Substitutions in a minibinder against a carboxymuconolactone decarboxylase-like protein

The target is a carboxymuconolactone decarboxylase-like domain-containing protein from Parvibaculaceae.

Target sequence: MTQNIGPISWFAERSLRKMEKRYDYSFDYVRYLWHVSRPAFRRFTFGFMWFATGREVLPADASAVAGIVSTLHADCGPCTQITVNIAAEAGVSASVLSAAVSGDLNALPENLALVYRFTHAVVNADYNAGEMREEVIKLYGEKSLADMAAVIAAGQVYPSLKRTLGFGETCLKVTVNQHDVDAHRLGAKAAA

Starting binder sequence: NLNPDPLNLGEAAMYTLLDDIDEYLDASGEELSEEERDRKRRELLAEMGAPPGLYERMMRRIRQ

Structure prediction before any mutation:
Amino acid sequence: MTQNIGPISWFAERSLRKMEKRYDYSFDYVRYLWHVSRPAFRRFTFGFMWFATGREVLPADASAVAGIVSTLHADCGPCTQITVNIAAEAGVSASVLSAAVSGDLNALPENLALVYRFTHAVVNADYNAGEMREEVIKLYGEKSLADMAAVIAAGQVYPSLKRTLGFGETCLKVTVNQHDVDAHRLGAKAAA
Amino acid sequence: NLNPDPLNLGEAAMYTLLDDIDEYLDASGEELSEEERDRKRRELLAEMGAPPGLYERMMRRIRQ
Repeated sequence: MTQNIGPISWFAERSLRKMEKRYDYSFDYVRYLWHVSRPAFRRFTFGFMWFATGREVLPADASAVAGIVSTLHADCGPCTQITVNIAAEAGVSASVLSAAVSGDLNALPENLALVYRFTHAVVNADYNAGEMREEVIKLYGEKSLADMAAVIAAGQVYPSLKRTLGFGETCLKVTVNQHDVDAHRLGAKAAA
Repeated sequence: NLNPDPLNLGEAAMYTLLDDIDEYLDASGEELSEEERDRKRRELLAEMGAPPGLYERMMRRIRQ
């Protein structure tokens, strides 16, 4: 169903089109919200996206790894792809991004492998996350942990919202530095 | 393009919107004082539904 995905307000539509071109990503789910519920559009666009910008001190590479793992767990190919693209623009190396997408922890520096494992434990609600949380605090500090919480949570919200509205897409491959990388399946999805 | 590089989708969206507002204001050909530009930015964001504190938060990030 492609109803309710036409242009929205002038400025917002311009911004969405620029971002869609820049990141090869669709915001049709945002257009849908605008057409069916302006309050939901405003809460998502200004409320939640404000929350998702709550980064203070977390380094770009750690933020990228946490975001990649969270969006991979939620099985959202476009969400993972835009996370990779934004991180690449911010200077995160292609080797780090590729390793996070493919699940090759041996190719990650030890501190980033920890972020990978911690994020994976968090999104799976693993009870042993507490030891890794303490290691994250030791390496990155408590302010970075707070930043990481926002990144991980946002990575779960976008895919869930999109699937609820009928705009979900699975993650099979992600492009890093113009090379396709097979996405590592992280979610504990049970075949129904 | 005075905005810092975004690290997430929310930052990318907010910075892109501010750039579009500035392009719109510059296209008028009218020279705006800093105060006039600031006021017009707030008005456009408020018309779109942005909460009152969002603009100030965005500008603090940009100006640091």

All structures and binding effects described here come from computational prediction, and none has been measured in the lab.

1. R57D, made in the starting binder, improves predicted binding. Arginine in the binder's third helix lies against target W50, and aspartate keeps that contact while adding a hydrogen bond to the tryptophan. A short carboxylate is a good acceptor for an indole NH, which plausibly explains the gain, though binder L9 also picks up a contact with target Y25. This mutant becomes the template, the best design so far and the one in which further substitutions are made.

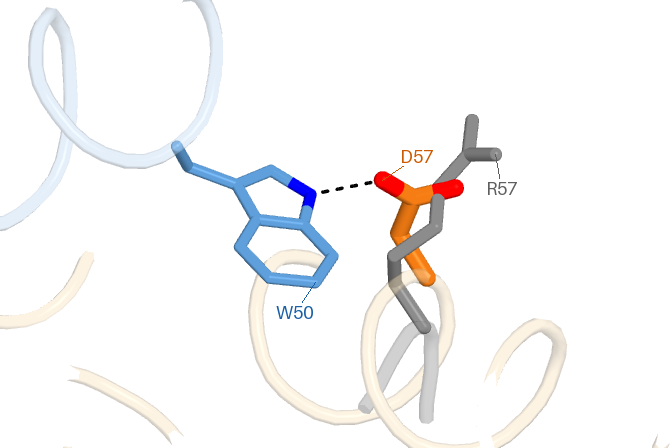
R57D beside target W50, with the old side chain in gray, the new one in orange and the target residue in blue. Dashes in these pictures mark polar contacts in a single prediction; some don't hold up in repeat predictions, and the text doesn't count them.

2. G10M leaves predicted binding essentially unchanged. The glycine, in the binder's first helix, only grazes target M49, T53 and Y158, whereas methionine reaches target F44, F48, M49, A52 and Y158. Other contacts shift too, with binder L54 trading target F46 for M49. There appears to be room for a flexible chain in this hydrophobic patch, but filling it brings no net benefit, and the template keeps glycine.

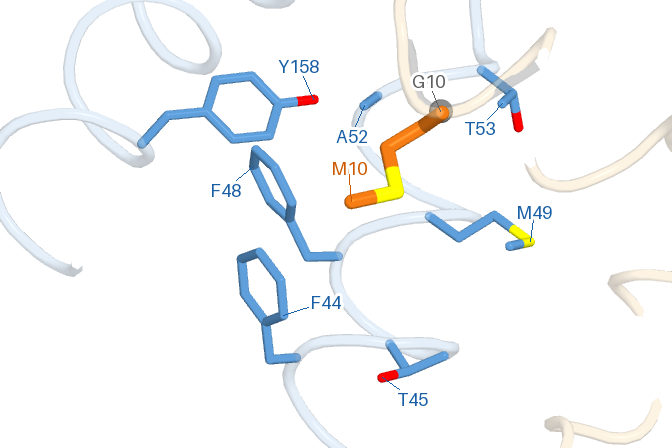
G10M among target F44, F48, M49, A52 and Y158.

3. The N8I mutant is predicted to bind worse than the template. Asparagine in this binder loop makes only glancing contact with target A52, T53 and I86. Isoleucine sits more closely against A52 and T53, but binder L9 loses target Y25 and binder L54 loses target F46. A beta-branched residue may shift the loop at a cost to the rest of the interface. Binder N8 stays.

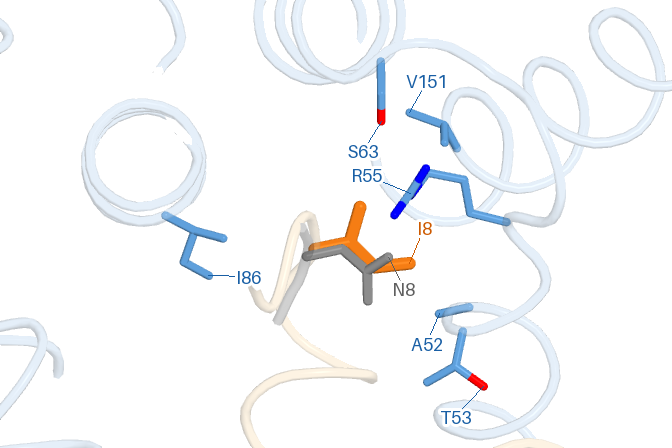
N8I with target A52, T53, R55 and I86 nearby.

4. With T16D/G49I, predicted binding is sharply reduced. In the template, T16 on the first helix rests against target S15, K18 and M19, while G49, in the loop before the third helix, brushes target R42 and F46. The mutant cannot be placed reliably on the target, so its contacts are unknown. A charge next to target M19 could be costly, as could the loss of a flexible loop glycine. Neither substitution is kept.

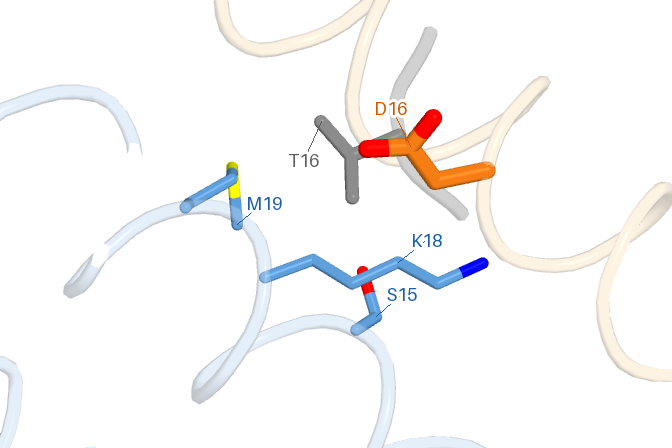
The site of T16D, with target S15, K18 and M19.

5. G10L/M14I is predicted to be very damaging, and the template stands. Both positions are in the binder's first helix, where G10 lies near target M49, T53 and Y158, and M14 contacts target T45 and W50. No dependable complex emerges for the mutant. Since methionine is tolerated at position 10, size alone is an unlikely explanation. Leucine's branched shape may fit badly, or the fault may lie with isoleucine at 14.

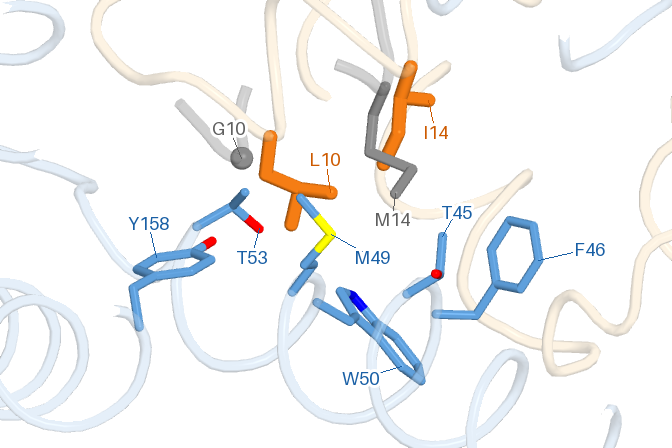
The sites of G10L/M14I, with target T45, M49, W50, T53 and Y158.

6. L17Y/A50I is predicted to bind far worse and is dropped. Binder L17, on the first helix, touches target F11 and F46, and binder A50 meets the same F46 from a loop. The mutant's position is too uncertain to read contacts from. Both substitutions add bulk around one target ring, and tyrosine brings a hydroxyl into nonpolar surroundings, so crowding or a buried polar group are reasonable guesses.

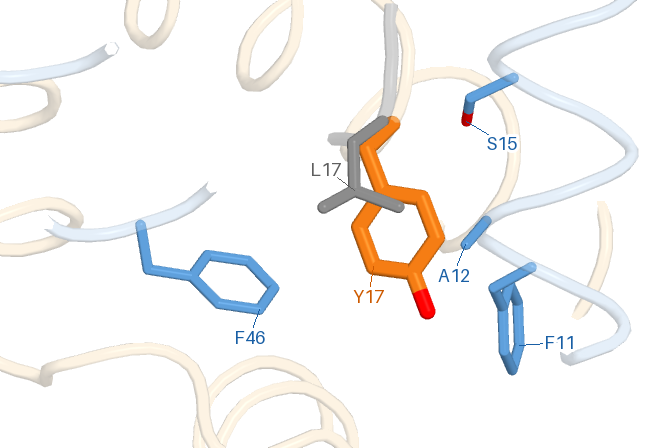
L17Y overlaid on the template's pose, with target F11, A12, S15 and F46.

7. For D5V/L7H, predicted binding is improved. In the binder's N-terminal loop, D5 only skims target R55 and E89, whereas valine settles against target A90. Histidine at 7 retains leucine's contacts with target R55 and A60 and adds a hydrogen bond to R55, and binder L9 gains target I86. The benefit could come from removing an acid near a target glutamate, from the added nonpolar contact or from the hydrogen bond. Both substitutions join R57D in the template.

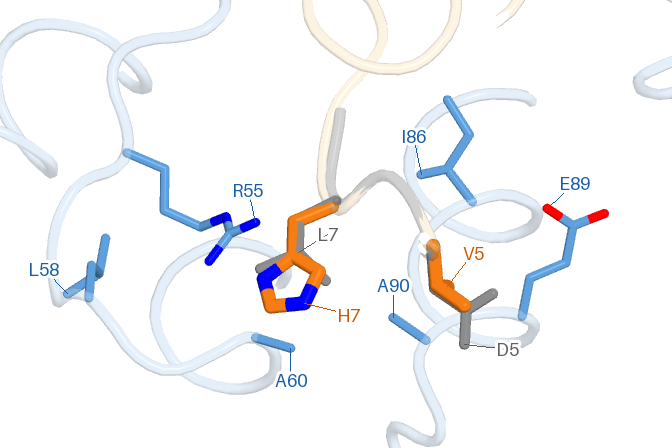
D5V/L7H with target R55, A60, I86, E89 and A90.

8. G49V/P51M greatly reduces predicted binding. In the template's loop before the third helix, G49 lightly touches target R42 and F46, and P51 lies against target F46 and W50. The prediction gives no trustworthy arrangement for the mutant. Glycine permits unusual backbone angles and proline restricts them, so replacing both may undo the turn. That would fit mutant 4, which also puts a beta-branched residue at 49, though neither mutant isolates the position. The loop stays as it is.

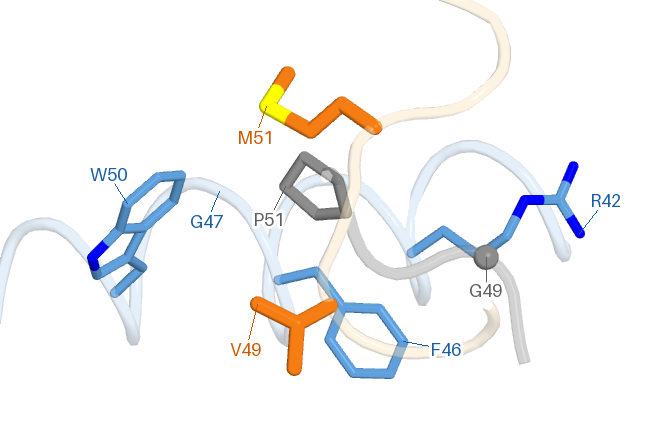
G49V/P51M superimposed on the template's pose, with target R42, F46, G47 and W50.

9. The G10I/T16S mutant is predicted to bind much worse and is not carried forward. Isoleucine fills space that glycine leaves beside target F48, M49, A52 and Y158. Serine hydrogen bonds to target S15 and keeps M19, but lacks threonine's contact with K18. Meanwhile binder N8 loses its hold on target T53, including a hydrogen bond to that residue's backbone present in the current template, and binder L9 loses target I86. A branched residue at 10 may push the adjacent loop away where pliable methionine can adapt, but T16S could share the blame.

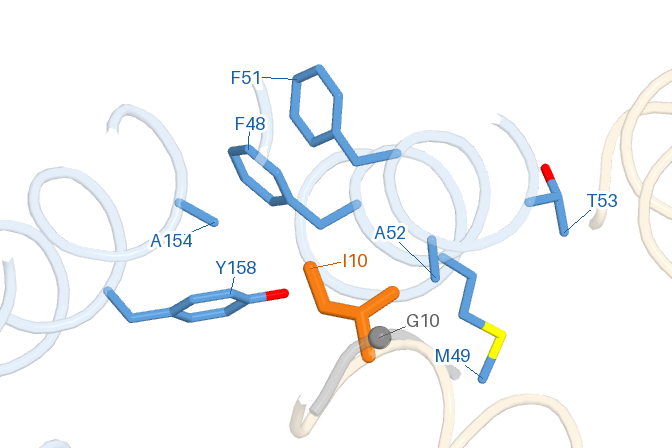
G10I among target F48, M49, A52, T53 and Y158.

10. L9V/G53V is predicted to be tolerated, with no clear gain. On the binder's first helix, valine at 9 keeps leucine's contacts with target I86 and Y158 and swaps F27 for I82. On the third helix, valine at 53 leans on target W50, which glycine hardly reaches. Target E56 forms a salt bridge with binder R60 but also comes close to the like-charged binder D57. These changes may roughly cancel, and the template is retained.

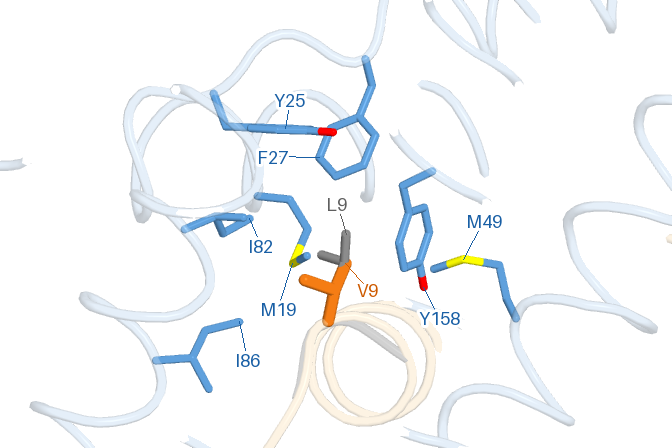
L9V with target F27, I82, I86 and Y158.

11. Predicted binding is strongly reduced by A50I/L54I, so neither is adopted. The substituted residues keep their partners: target F46 for loop position 50, and target F46 and W50 for position 54 in the third helix. The losses lie elsewhere, as binder L17 and M48 come off target F46 and binder N8 loses its hydrogen bond to the target T53 backbone. A50I also appears in mutant 6, which suggests that bulk at 50 displaces its neighbours, although it is not tested alone.

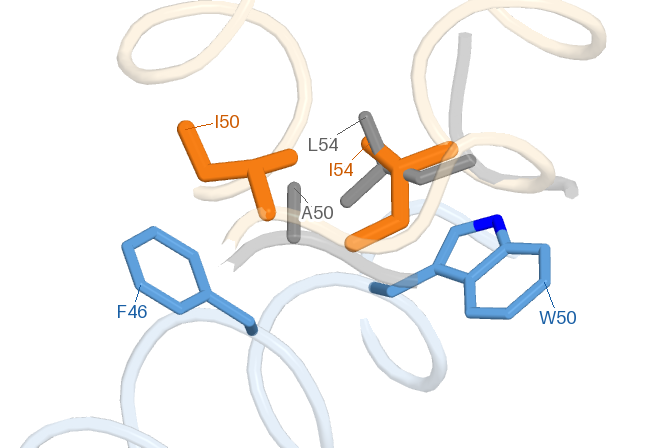
A50I/L54I beside target F46 and W50.

12. N8D/T16K is predicted to be damaging. Binder N8 touches target T53 and hydrogen bonds to its backbone, while aspartate bonds to the backbone of target G54 instead. Lysine at 16 meets the same target S15, K18 and M19 as threonine. The loop may prefer an amide, which can donate hydrogen bonds as well as accept them, or lysine may be unwelcome beside target K18 and R22. The template keeps both original residues.

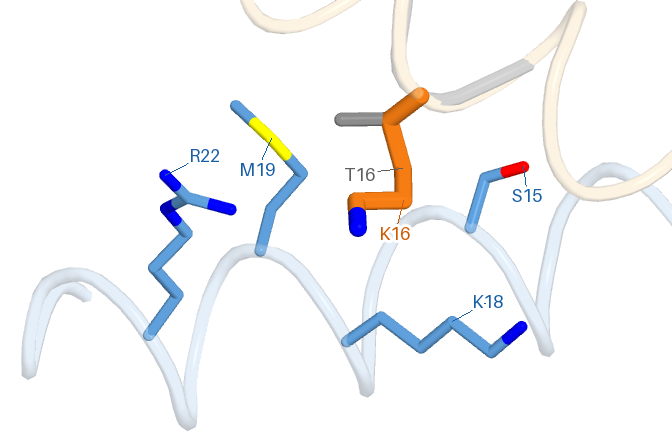
T16K with target S15, K18, M19 and R22.

13. With H7R, the binder is predicted to bind worse. Histidine hydrogen bonds to target R55 and contacts both R55 and A60. Arginine still lies along R55 but loses the hydrogen bond and A60, and binder L9 slips off target I86. Repulsion between the neighbouring arginines is a likely cause, and histidine remains in the template.

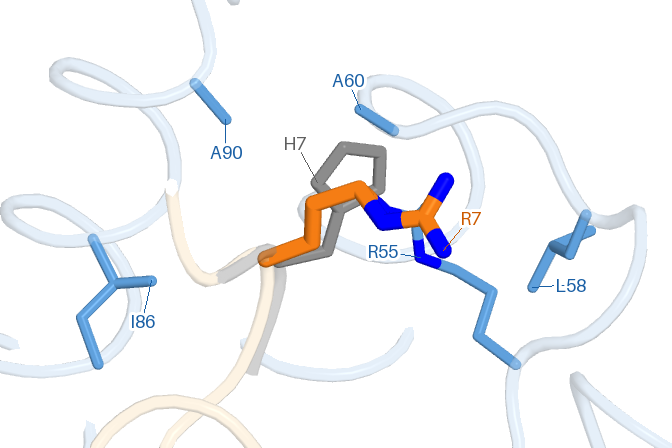
H7R near target R55, A60, I86 and A90.

14. D20K/E23F is predicted to be severely damaging and is discarded. Both acids, on the binder's first helix, form salt bridges with target R14 and K18, and D20 also hydrogen bonds to target S15. No reliable binding mode is found for the mutant. Removing both negative charges and pointing a lysine at this basic patch probably turns attraction into repulsion, though each substitution's share is unknown.

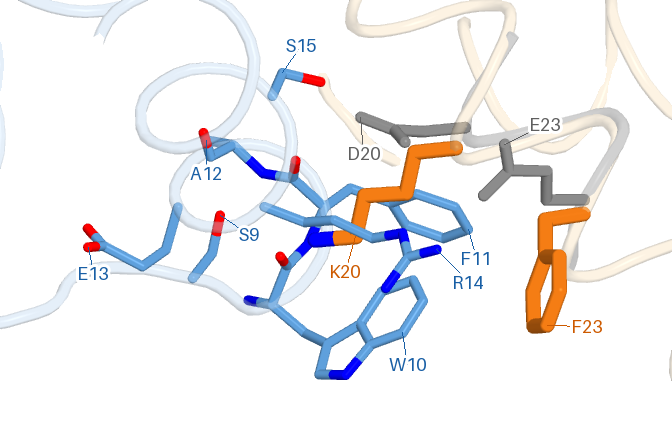
D20K/E23F laid onto the template's pose, with target W10, F11, R14 and S15.

15. After L44F, predicted binding is about the same. Leucine in the binder's second helix contacts target F11, and so does phenylalanine. Binder L17 and D20 gain contact with that target ring while binder Y24 loses it, and D20 loosens its grip on target R14 and S15. The larger residue seems mainly to redistribute contacts, so the template keeps leucine.

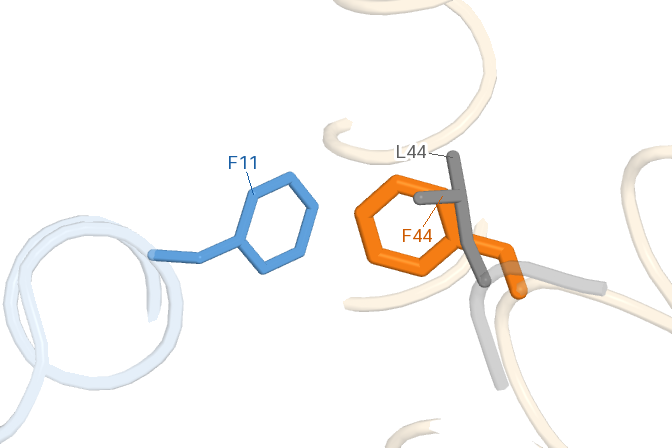
L44F next to target F11.

16. D20V/L54M is predicted to be advantageous. Valine gives up aspartate's salt bridges to target R14 and K18 and its hydrogen bonding to S15, and instead nestles among target W10, F11, R14 and S15. Methionine at 54 keeps leucine's partners, target F46 and W50, and binder M48 gains target I8. Nonpolar contact with the aromatic rings may outweigh the lost polar bonds, particularly as binder E23 is still there to pair with the basic residues, unlike in mutant 14. A better fit of the flexible methionine could also contribute. Both substitutions enter the template.

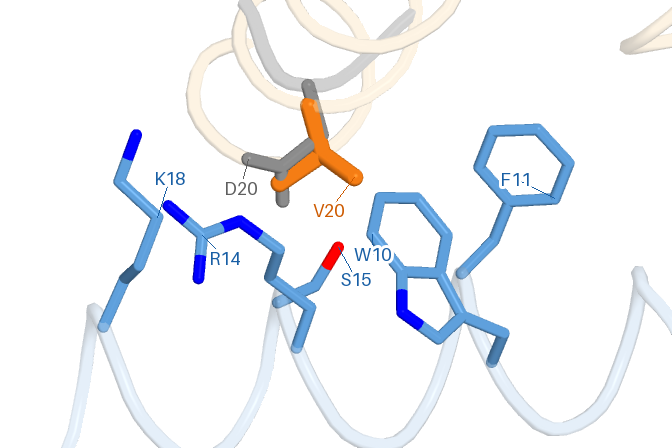
D20V with target W10, F11, R14, S15 and K18.

17. H7Y is predicted to be tolerated, with binding effectively unchanged. Tyrosine preserves histidine's contacts with target R55, A60 and A90 and adds P59, but loses the hydrogen bond to R55. The broader ring contact may make up for that bond. The template keeps histidine.

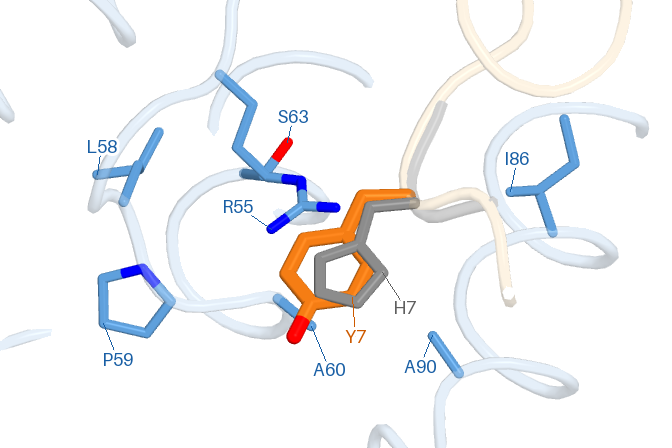
H7Y with target R55, P59, A60 and A90.

The best design overall is mutant 16, which carries D5V/L7H/D20V/L54M/R57D. It is predicted to bind far better than the starting binder, and its interface is modelled with confidence.

Final binder sequence: NLNPVPHNLGEAAMYTLLDVIDEYLDASGEELSEEERDRKRRELLAEMGAPPGMYEDMMRRIRQ

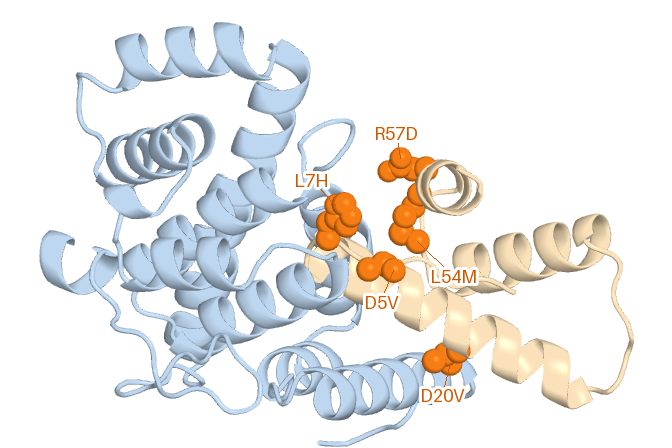
The whole final complex, with the target in pale blue, the binder in pale orange and the side chains of D5V/L7H/D20V/L54M/R57D as orange spheres.

Against this target, the predictions favor a first helix with a largely nonpolar face and an acidic edge. Binder L9 sits among target F27, I86 and Y158, and binder V20, I21 and Y24 cover the patch formed by target W10 and F11, helped by L44 from the second helix. Binder E23 pairs with target R14 and K18, and binder D19 with K18. Valine suits position 20, at least alongside M54, whereas a lysine there combined with loss of E23 is strongly disfavored.

In the N-terminal loop, the favored arrangement is valine at 5 against target A90, histidine or tyrosine at 7 against target R55, and asparagine at 8 bonded to the target T53 backbone. Around target F46 and W50, the predictions favor hydrophobic contact from binder L17, M48, A50, P51 and M54, with aspartate at 57 as a hydrogen bond partner for the tryptophan.

The single substitutions that the predictions argue against are arginine at binder position 7 and isoleucine at 8. On the evidence of paired substitutions only, they also favor keeping binder M14, T16 and the compact G49, A50 and P51 loop, and avoiding branched residues at 10 and isoleucine at 54.